# Fitting a minibinder to a fimbrial protein

This site on a fimbrial protein mixes greasy side chains with charged groups and backbone atoms, spread over helices and loops. Covering nonpolar surface is generally favorable, but stripping water from a polar group is costly unless a new partner takes its place. An 81-residue helical minibinder must balance the two while matching the surface's shape. None of these binders has been made or tested; every structure and outcome is computed.

Target sequence: MANKLNNTRHLNIALLGGDHFAREGIAALLKNITPSMQITASFDNYAEIETILAAAPVDVIFLSGMEKYHAGYDCLKYIRKMKVLYPGVLICMYSAPANSWLWIRGEIDAYISLQDPLYHWRASVLKLVDSRYRPLKKPTALSLTPGEWRVLKELRKGLDMRYIAETEQLSYRRVSALKSSAIRKLGLRNKTDLLVFLTS

Starting binder: MTRVERIAEDLIRRFAQINIAAMISLYRYQAILSDSEFIELLSLVIASPRVPDVLREPLISSRRYARREARRRRERGESDD

A model of the two together, with the target as the first chain:
């Protein structure tokens, strides 16, 4: 009987991000969505994440996508490292709209915009923790090759394709193919999405 | 109305629409307001009956955090009040 008094569907939540006020707001929302969620960690130092995850069970990480050192391609590398090290932990990214491409590519388990209304937050969080509605890790995008990454970095500098081809000693067609492959691997849909990714 | 009071009214209106992104705006205002102005801002928002109850506790916690940070800055001689 004592075990029936304990909450056996207990979900442990870690909140990570540099914005203290966003973490406070998210914690309040999660506490109001379901009694089965507990905030076990709320941190602004990403270096502590491995210590936190090693010290206690965490079921869901709410991870900020607005951090200077975890934007763009570096964010993707960090996410994939976390998935390898902690395959059973769900990752929900909370951010401005710029990071929705991680969700589109299936690299994270949920994405919630900070501008979304409370109803949408509630629906998204409940879907996240209900495995019947959890986004599948649909086709795992291949990592960008060094050539693909170099082309994206040169585009970020504002350089045109002809200049990039000359600098990299590649044909224009090859540079175009690398760009197209990188765009496809990142799940970007248009020039605006690419620009946001390159400048985030 | 003072600058702080205008900002408070804007935040209260946004919180009444249950716009959680208004919590991010606190970070921005902390960067441009003095410690005393920022704590006054939080106090005005917390006092408003238009702020949803679900957001009141995090706002109170944020004011506690802001007061702690203001005290630390005063102890280091870094206050901009």
């Amino acid at each position: 009987m004592a075990n029936k008094l304990n909450n056996t569907r207990h979900l442990n939540i870690a909140l990570l991000g540099g914005d203290h006020f966003a973490r406070e707001g998210i914690a309040a929302l999660l506490k109001n969505i379901t009694p089965s969620m507990q905030i076990t960690a709320s941190f602004d130092n990403y270096a502590e994440i491995e210590t936190i995850l090693a010290a206690a069970p965490v079921d869901v990480i709410f991870l900020s996508g607005m951090e200077k050192y975890h934007a763009g391609y570096d964010c993707l590398k960090y996410i994939r490292k976390m998935k390898v090290l902690y395959p059973g932990v769900l990752i929900c990214m909370y951010s401005a709209p710029a990071n929705s491409w991680l969700w589109i590519r299936g690299e994270i388990d949920a994405y919630i915009s900070l501008q979304d209304p409370l109803y949408h937050w509630r629906a998204s969080v409940l879907k996240l923790v209900d495995s019947r509605y959890r986004p599948l890790k649909k086709p795992t995008a291949l990592s960008l090759t060094p050539g693909e990454w170099r082309v994206l970095k040169e585009l970020r500098k504002g350089l045109d394709m002809r200049y990039i081809a000359e600098t990299e000693q590649l044909s224009y067609r090859r540079v175009s193919a690398l760009k197209s492959s990188a765009i496809r691997k990142l799940g970007l849909r248009n020039k605006t999405d690419l620009l946001v990714f390159l400048t985030s | 109305m003072t600058r702080v009071e205008r900002i408070a009214e804007d935040l209260i209106r946004r919180f009444a629409q249950i716009n959680i992104a208004a919590m991010i705006s606190l970070y921005r205002y902390q960067a441009i307001l003095s410690d005393s102005e920022f704590i006054e801002l939080l106090s005005l928002v917390i006092a408003s009956p238009r702020v949803p109850d679900v957001l009141r506790e995090p706002l109170i916690s944020s004011r506690r955090y802001a007061r702690r940070e203001a005290r630390r800055r005063r102890e280091r001689g870094e206050s901009d009040d």

Each variant is built on, and compared with, the best design so far, called the incumbent. The starting binder is the first incumbent.

## Y65R

Is the Y65R variant predicted to retain less affinity than the incumbent?

Yes, it retains less. The edit trades an aromatic ring in the binder's fourth helix for a flexible, positively charged chain. Neither design can be placed reliably on the target, so contacts cannot explain the loss. The starting binder stays.

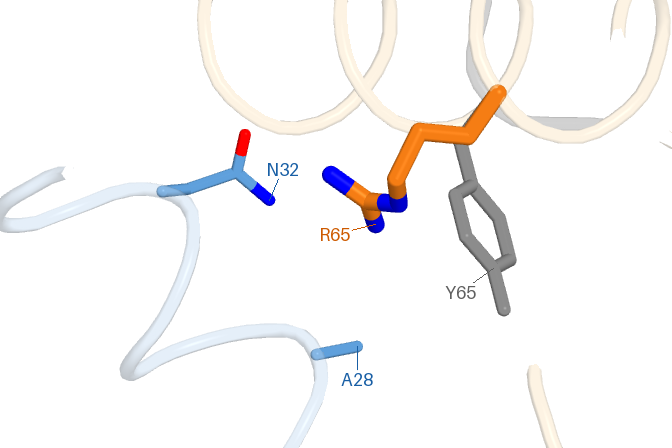
Y65R near target A28 and N32, with the old binder laid onto the new pose, the old side chain gray, the new one orange and target residues blue. Only one of the repeated predictions is pictured each time, with dashes for its possible hydrogen bonds; the text goes by what most predictions agree on, which may be fewer bonds.

## I20L

Is the I20L variant predicted to improve on the incumbent?

Yes, it is an improvement. The binder now takes a well-defined position, with L20, in its second helix, nestled among target G25, I26, L29, L114 and W121. Its backbone also hydrogen-bonds to that of target L114. Leucine branches farther from the backbone than isoleucine, which may suit the shape of this hydrophobic pocket. I20L is carried forward.

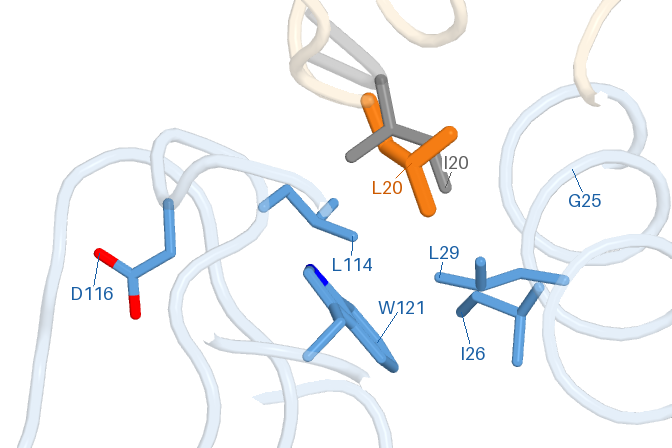
I20L among target G25, I26, L29, L114, D116 and W121.

## M23Y and S62M

Do M23Y and S62M together help or harm predicted binding?

They harm it greatly. Binder M23, in helix 2, and S62, in helix 4, both rest against target F21, whereas the variant has no dependable binding mode. Larger side chains may crowd that ring, but neither edit can be blamed alone. Both are dropped.

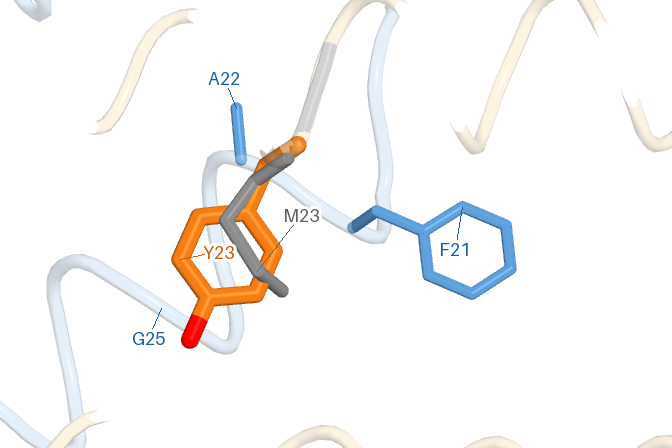
M23Y beside target F21, A22 and G25.

## Y65Q

Is Y65Q tolerated without loss of predicted affinity?

No, much is lost. Binder Y65 lies against target H20 and F21, and with glutamine the binder's placement becomes uncertain. This incumbent may depend on the broad, flat surface that tyrosine offers those rings. Y65 stays.

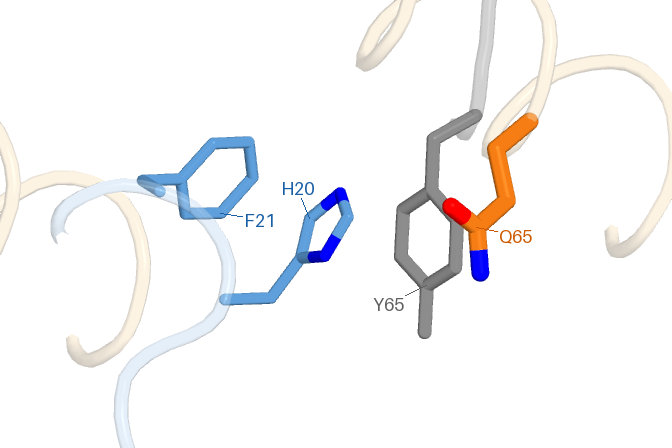
Y65Q beside target H20 and F21.

## L26M

Does the L26M variant retain less computed affinity than the incumbent?

Yes, far less. Binder L26, in helix 2, touches target F21, and the methionine variant finds no convincing fit. Both residues are hydrophobic, so leucine's compact, branched shape probably matters. The edit is discarded.

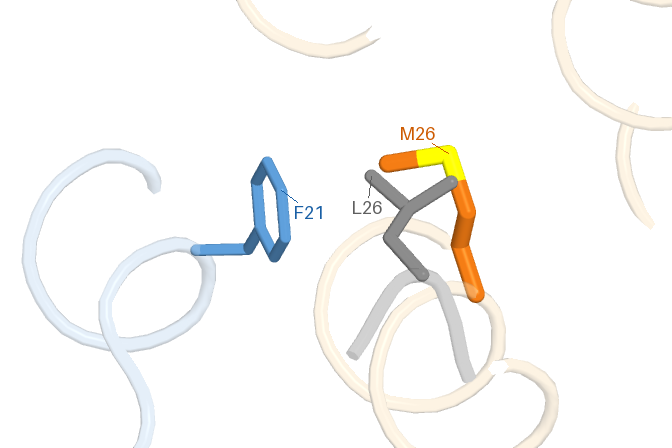
L26M beside target F21.

## S62W

Would the S62W variant be expected to improve on the incumbent?

No, it is a large step backward. The binder's small S62 sits against target F21, and tryptophan leaves the complex poorly defined. Limited room would explain both this result and the earlier pair containing S62M. Serine stays.

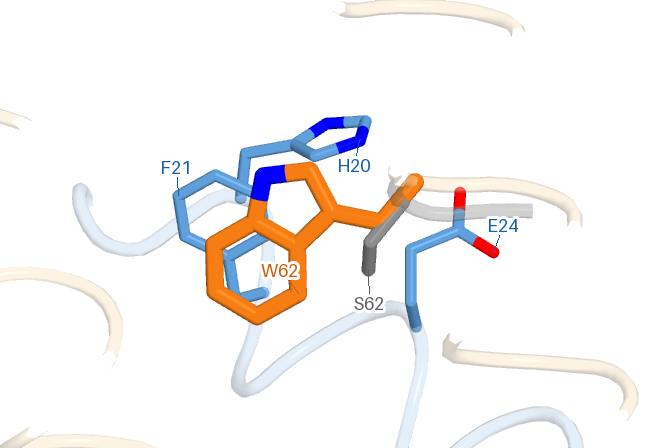
S62W near target H20, F21 and E24, with the variant laid onto the earlier design's pose.

## L26F

Put plainly, does L26F help or harm modelled binding?

It harms it badly. Binder L26 meets target F21, but a ring in its place yields no trustworthy arrangement. Aromatic pairs need suitable spacing and angles, which this spot may not allow. As with methionine, being greasy is not enough, and the incumbent stands.

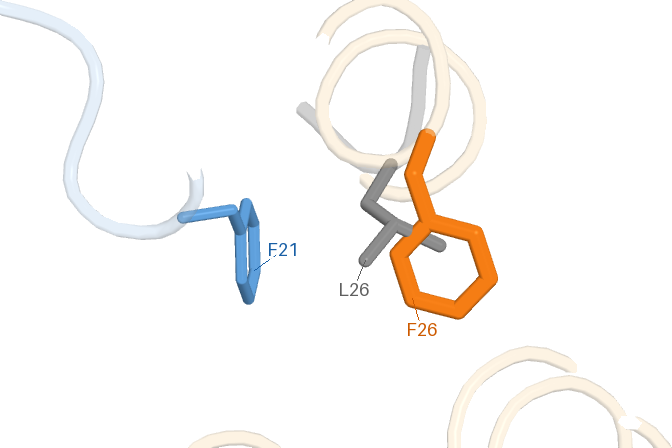
L26F near target F21, with the variant laid onto the earlier design's pose.

## I18Y

Can the binder take I18Y without losing predicted affinity?

Yes, affinity is about unchanged. Isoleucine and tyrosine at this binder loop position both lean on target L118, so the ring and hydroxyl appear to add little. The edit is not kept.

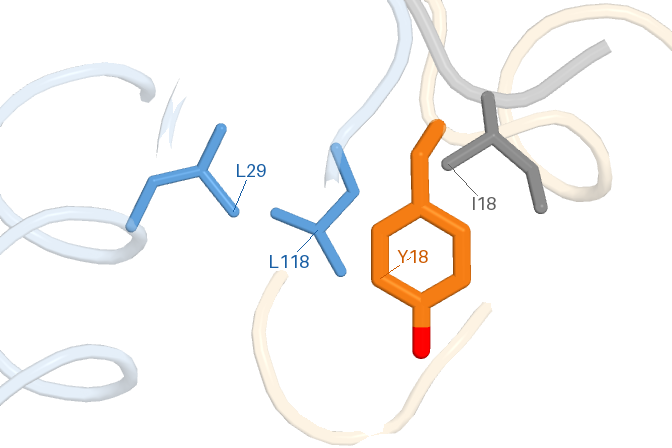
I18Y near target L29 and L118.

## Y27K

Is the Y27K variant expected to retain less affinity than the incumbent?

No, it holds more. Binder Y27, in helix 2, contacts target F21. Lysine keeps that contact, reaches target D19 and hydrogen-bonds to the backbone of target G18. Its hydrocarbon stem and charged tip plausibly suit this border between a nonpolar ring and an acidic loop. Y27K joins I20L in the incumbent.

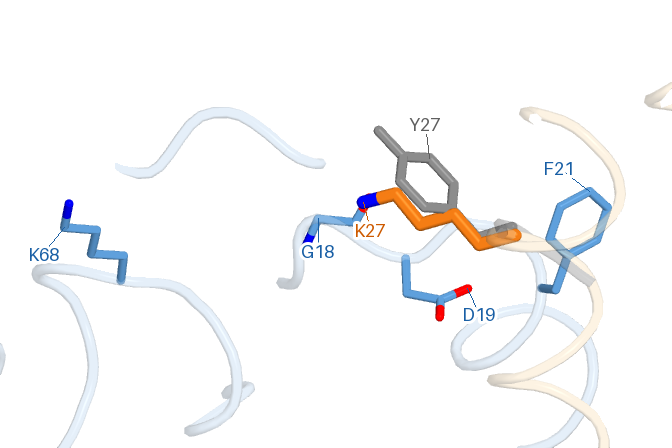
Y27K with target G18, D19, F21 and K68.

## I18G and P58G

Are I18G and P58G together predicted to improve on the incumbent?

Yes, by a wide margin. Binder G18 gives up isoleucine's packing against target L118 but keeps the backbone hydrogen bond to it. In helix 4, binder P58 presses on target E24, G25 and A28, which glycine only grazes. Elsewhere, binder V54 gains contact with target L29, binder I24 leaves target L114, and binder S61 loses its hydrogen bond to target E24.

Removing proline's rigid ring may let the helix settle differently, but the two edits' effects cannot be separated. Both are carried forward.

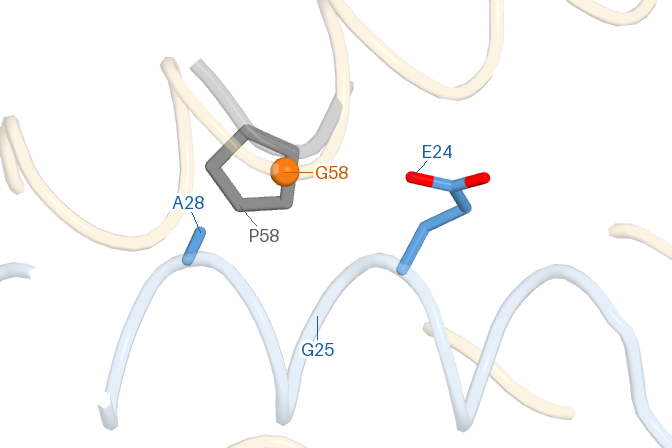
P58G facing target E24, G25 and A28.

## L26K

Does L26K help or harm predicted binding?

It harms it severely. Lysine still touches target F21, as leucine does, but other contacts disappear: binder L20 with target I26, binder I24 with target M66, and the hydrogen bond from binder K27 to target G18. Alongside methionine and phenylalanine, this suggests that leucine's particular shape helps seat helix 2. L26 stays.

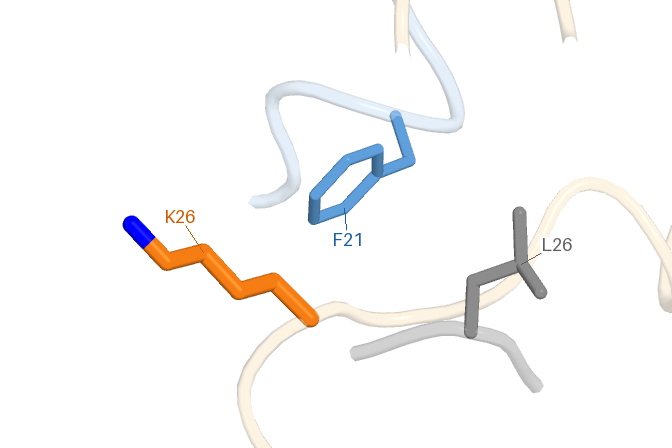
L26K beside target F21, with the old binder laid onto the new pose.

## P52I

Is P52I tolerated without loss of computed affinity?

No, the loss is large. Binder P52, in a loop, only brushes target L118, yet with isoleucine no reliable complex emerges. So slight a contact hardly explains the result; proline may instead shape the loop leading into helix 4. The edit is dropped.

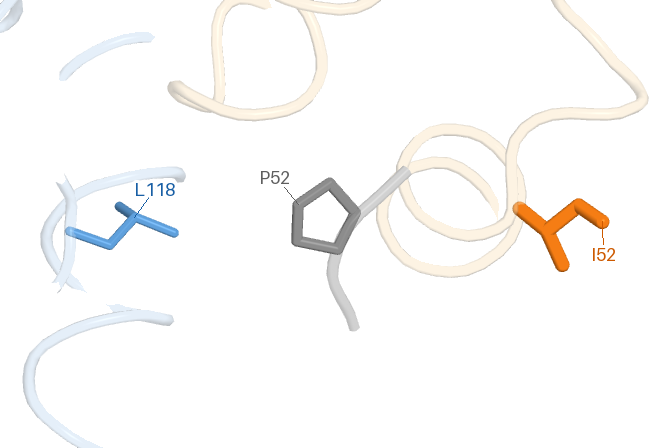
P52I near target L118, with the variant laid onto the earlier design's pose.

## A21W

Does the A21W variant retain less predicted affinity than the incumbent?

No, it retains about the same. Binder A21, in helix 2, touches target Q115 and shares a backbone hydrogen bond with target L114. Tryptophan preserves both and adds packing against target A96 and L114, while binder I24 reaches target D19. The extra contact brings no clear benefit, and alanine stays.

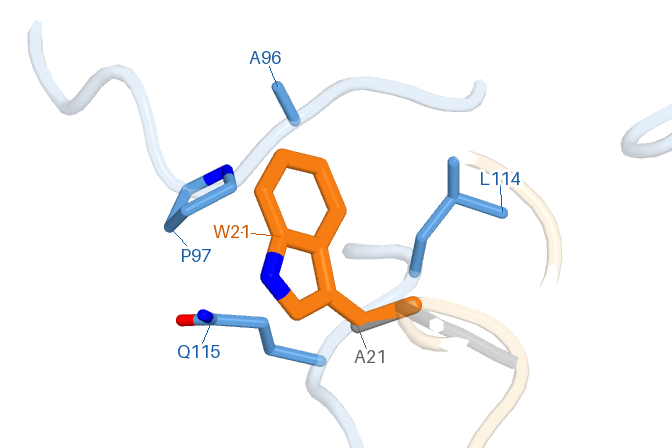
A21W with target A96, P97, L114 and Q115.

## M23I and Y65F

Would M23I with Y65F be expected to improve on the incumbent?

No, the designs are roughly equal. At binder position 23, isoleucine keeps contact with target F21 but exchanges G25 for A22. Binder F65 holds target H20 while letting go of F21, and binder L20 loses target I26. These shifts may be minor or may offset each other. Neither edit is kept.

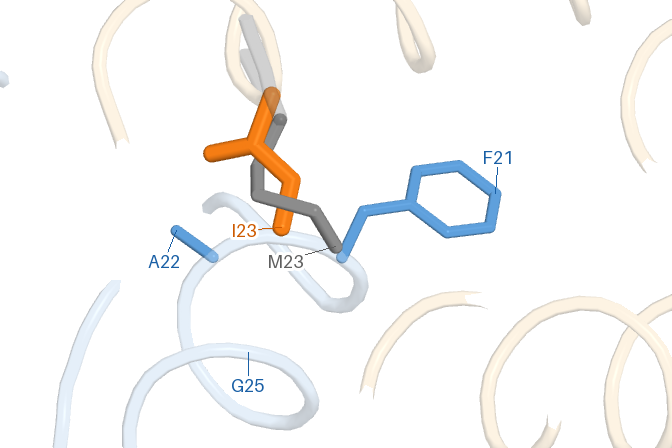
M23I beside target F21, A22 and G25.

## M23T and Y65N

Do M23T and Y65N help or harm modelled binding?

Neither, really. Binder T23 retains methionine's contact with target F21 but not with G25. Binder N65 gives up tyrosine's contacts with target H20 and F21 and hydrogen-bonds to target E24, as binder S62 now does too. Polar bonds may compensate for lost packing. The contrast with Y65Q could also reflect the changed incumbent or the accompanying edit. The incumbent stands.

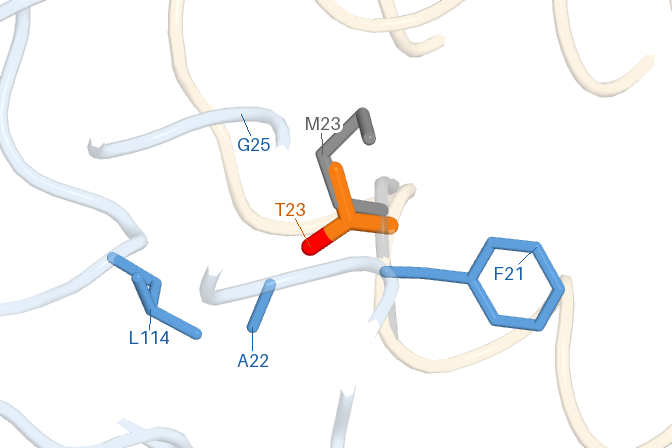
M23T near target F21, A22, G25 and L114.

## I24V and Y65R

Are I24V and Y65R tolerated without loss of predicted affinity?

Yes, affinity is essentially unchanged. In binder helix 2, V24 touches target M66 just as isoleucine does. Binder R65 keeps target H20, loses F21 and forms a salt bridge with target E24, but lies near the like charge of target R23. Binder A21 gains packing with target L114 and binder S62 hydrogen-bonds to target E24, while binder K27 loses its bond to target G18.

Gains and costs may cancel. Y65R alone sets the starting binder back, so its effect seems to depend on context. Neither edit is adopted.

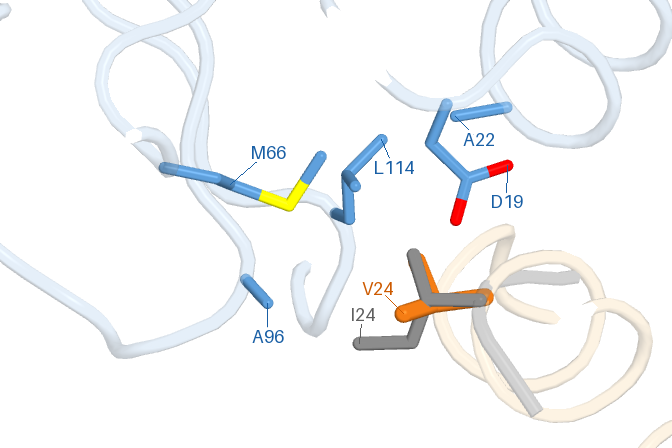
I24V among target D19, A22, M66, A96 and L114.

## M23F

Is the M23F variant predicted to retain less affinity than the incumbent?

No, it retains much the same. Like methionine, binder F23 lies against target F21 and G25. Binder A21 and I24 gain packing with target L114, while binder K27 parts from target F21. The ring seems to fit without net advantage, so methionine stays.

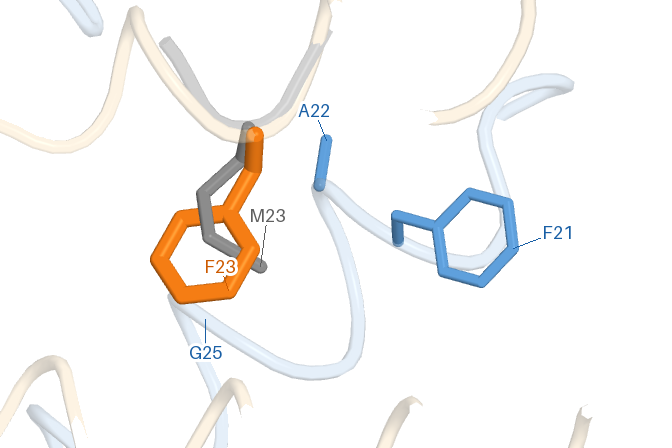
M23F beside target F21, A22 and G25.

## The resulting binder

The best design overall carries I18G, I20L, Y27K and P58G, and is predicted to bind far better than the start.

Final binder: MTRVERIAEDLIRRFAQGNLAAMISLKRYQAILSDSEFIELLSLVIASPRVPDVLREGLISSRRYARREARRRRERGESDD

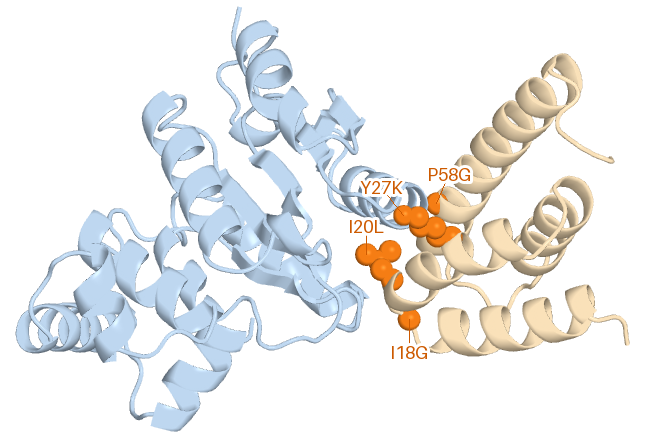
The whole final complex, with the target pale blue, the binder pale orange and side chains that differ from the start as orange spheres.

## What this target wants

The predictions favor a binder that engages two hydrophobic features. The pocket lined by target G25, I26, L29, L114 and W121 prefers leucine to isoleucine at binder position 20. Target F21 is enclosed by binder M23, L26, K27, Q30, F38, S62 and Y65. Here the favored choices are leucine at 26, a small residue such as serine at 62, and lysine at 27 to reach the neighboring polar loop.

Backbone hydrogen bonds tie binder positions 18, 20 and 21 to target L118 and L114, and the binder's nonpolar I24, V54 and L55 extend the packing. Proline is favored at binder position 52, and glycines at 18 and 58 are favored as a pair.

Binder positions 21, 23 and 24 accept some variety without predicted gain. Tyrosine remains the safer choice at 65, since its replacements hold level only in paired edits on the final incumbent. The predictions argue against methionine, phenylalanine or lysine at 26, bulk at 62 and isoleucine at 52, and against assuming that more contact means tighter binding.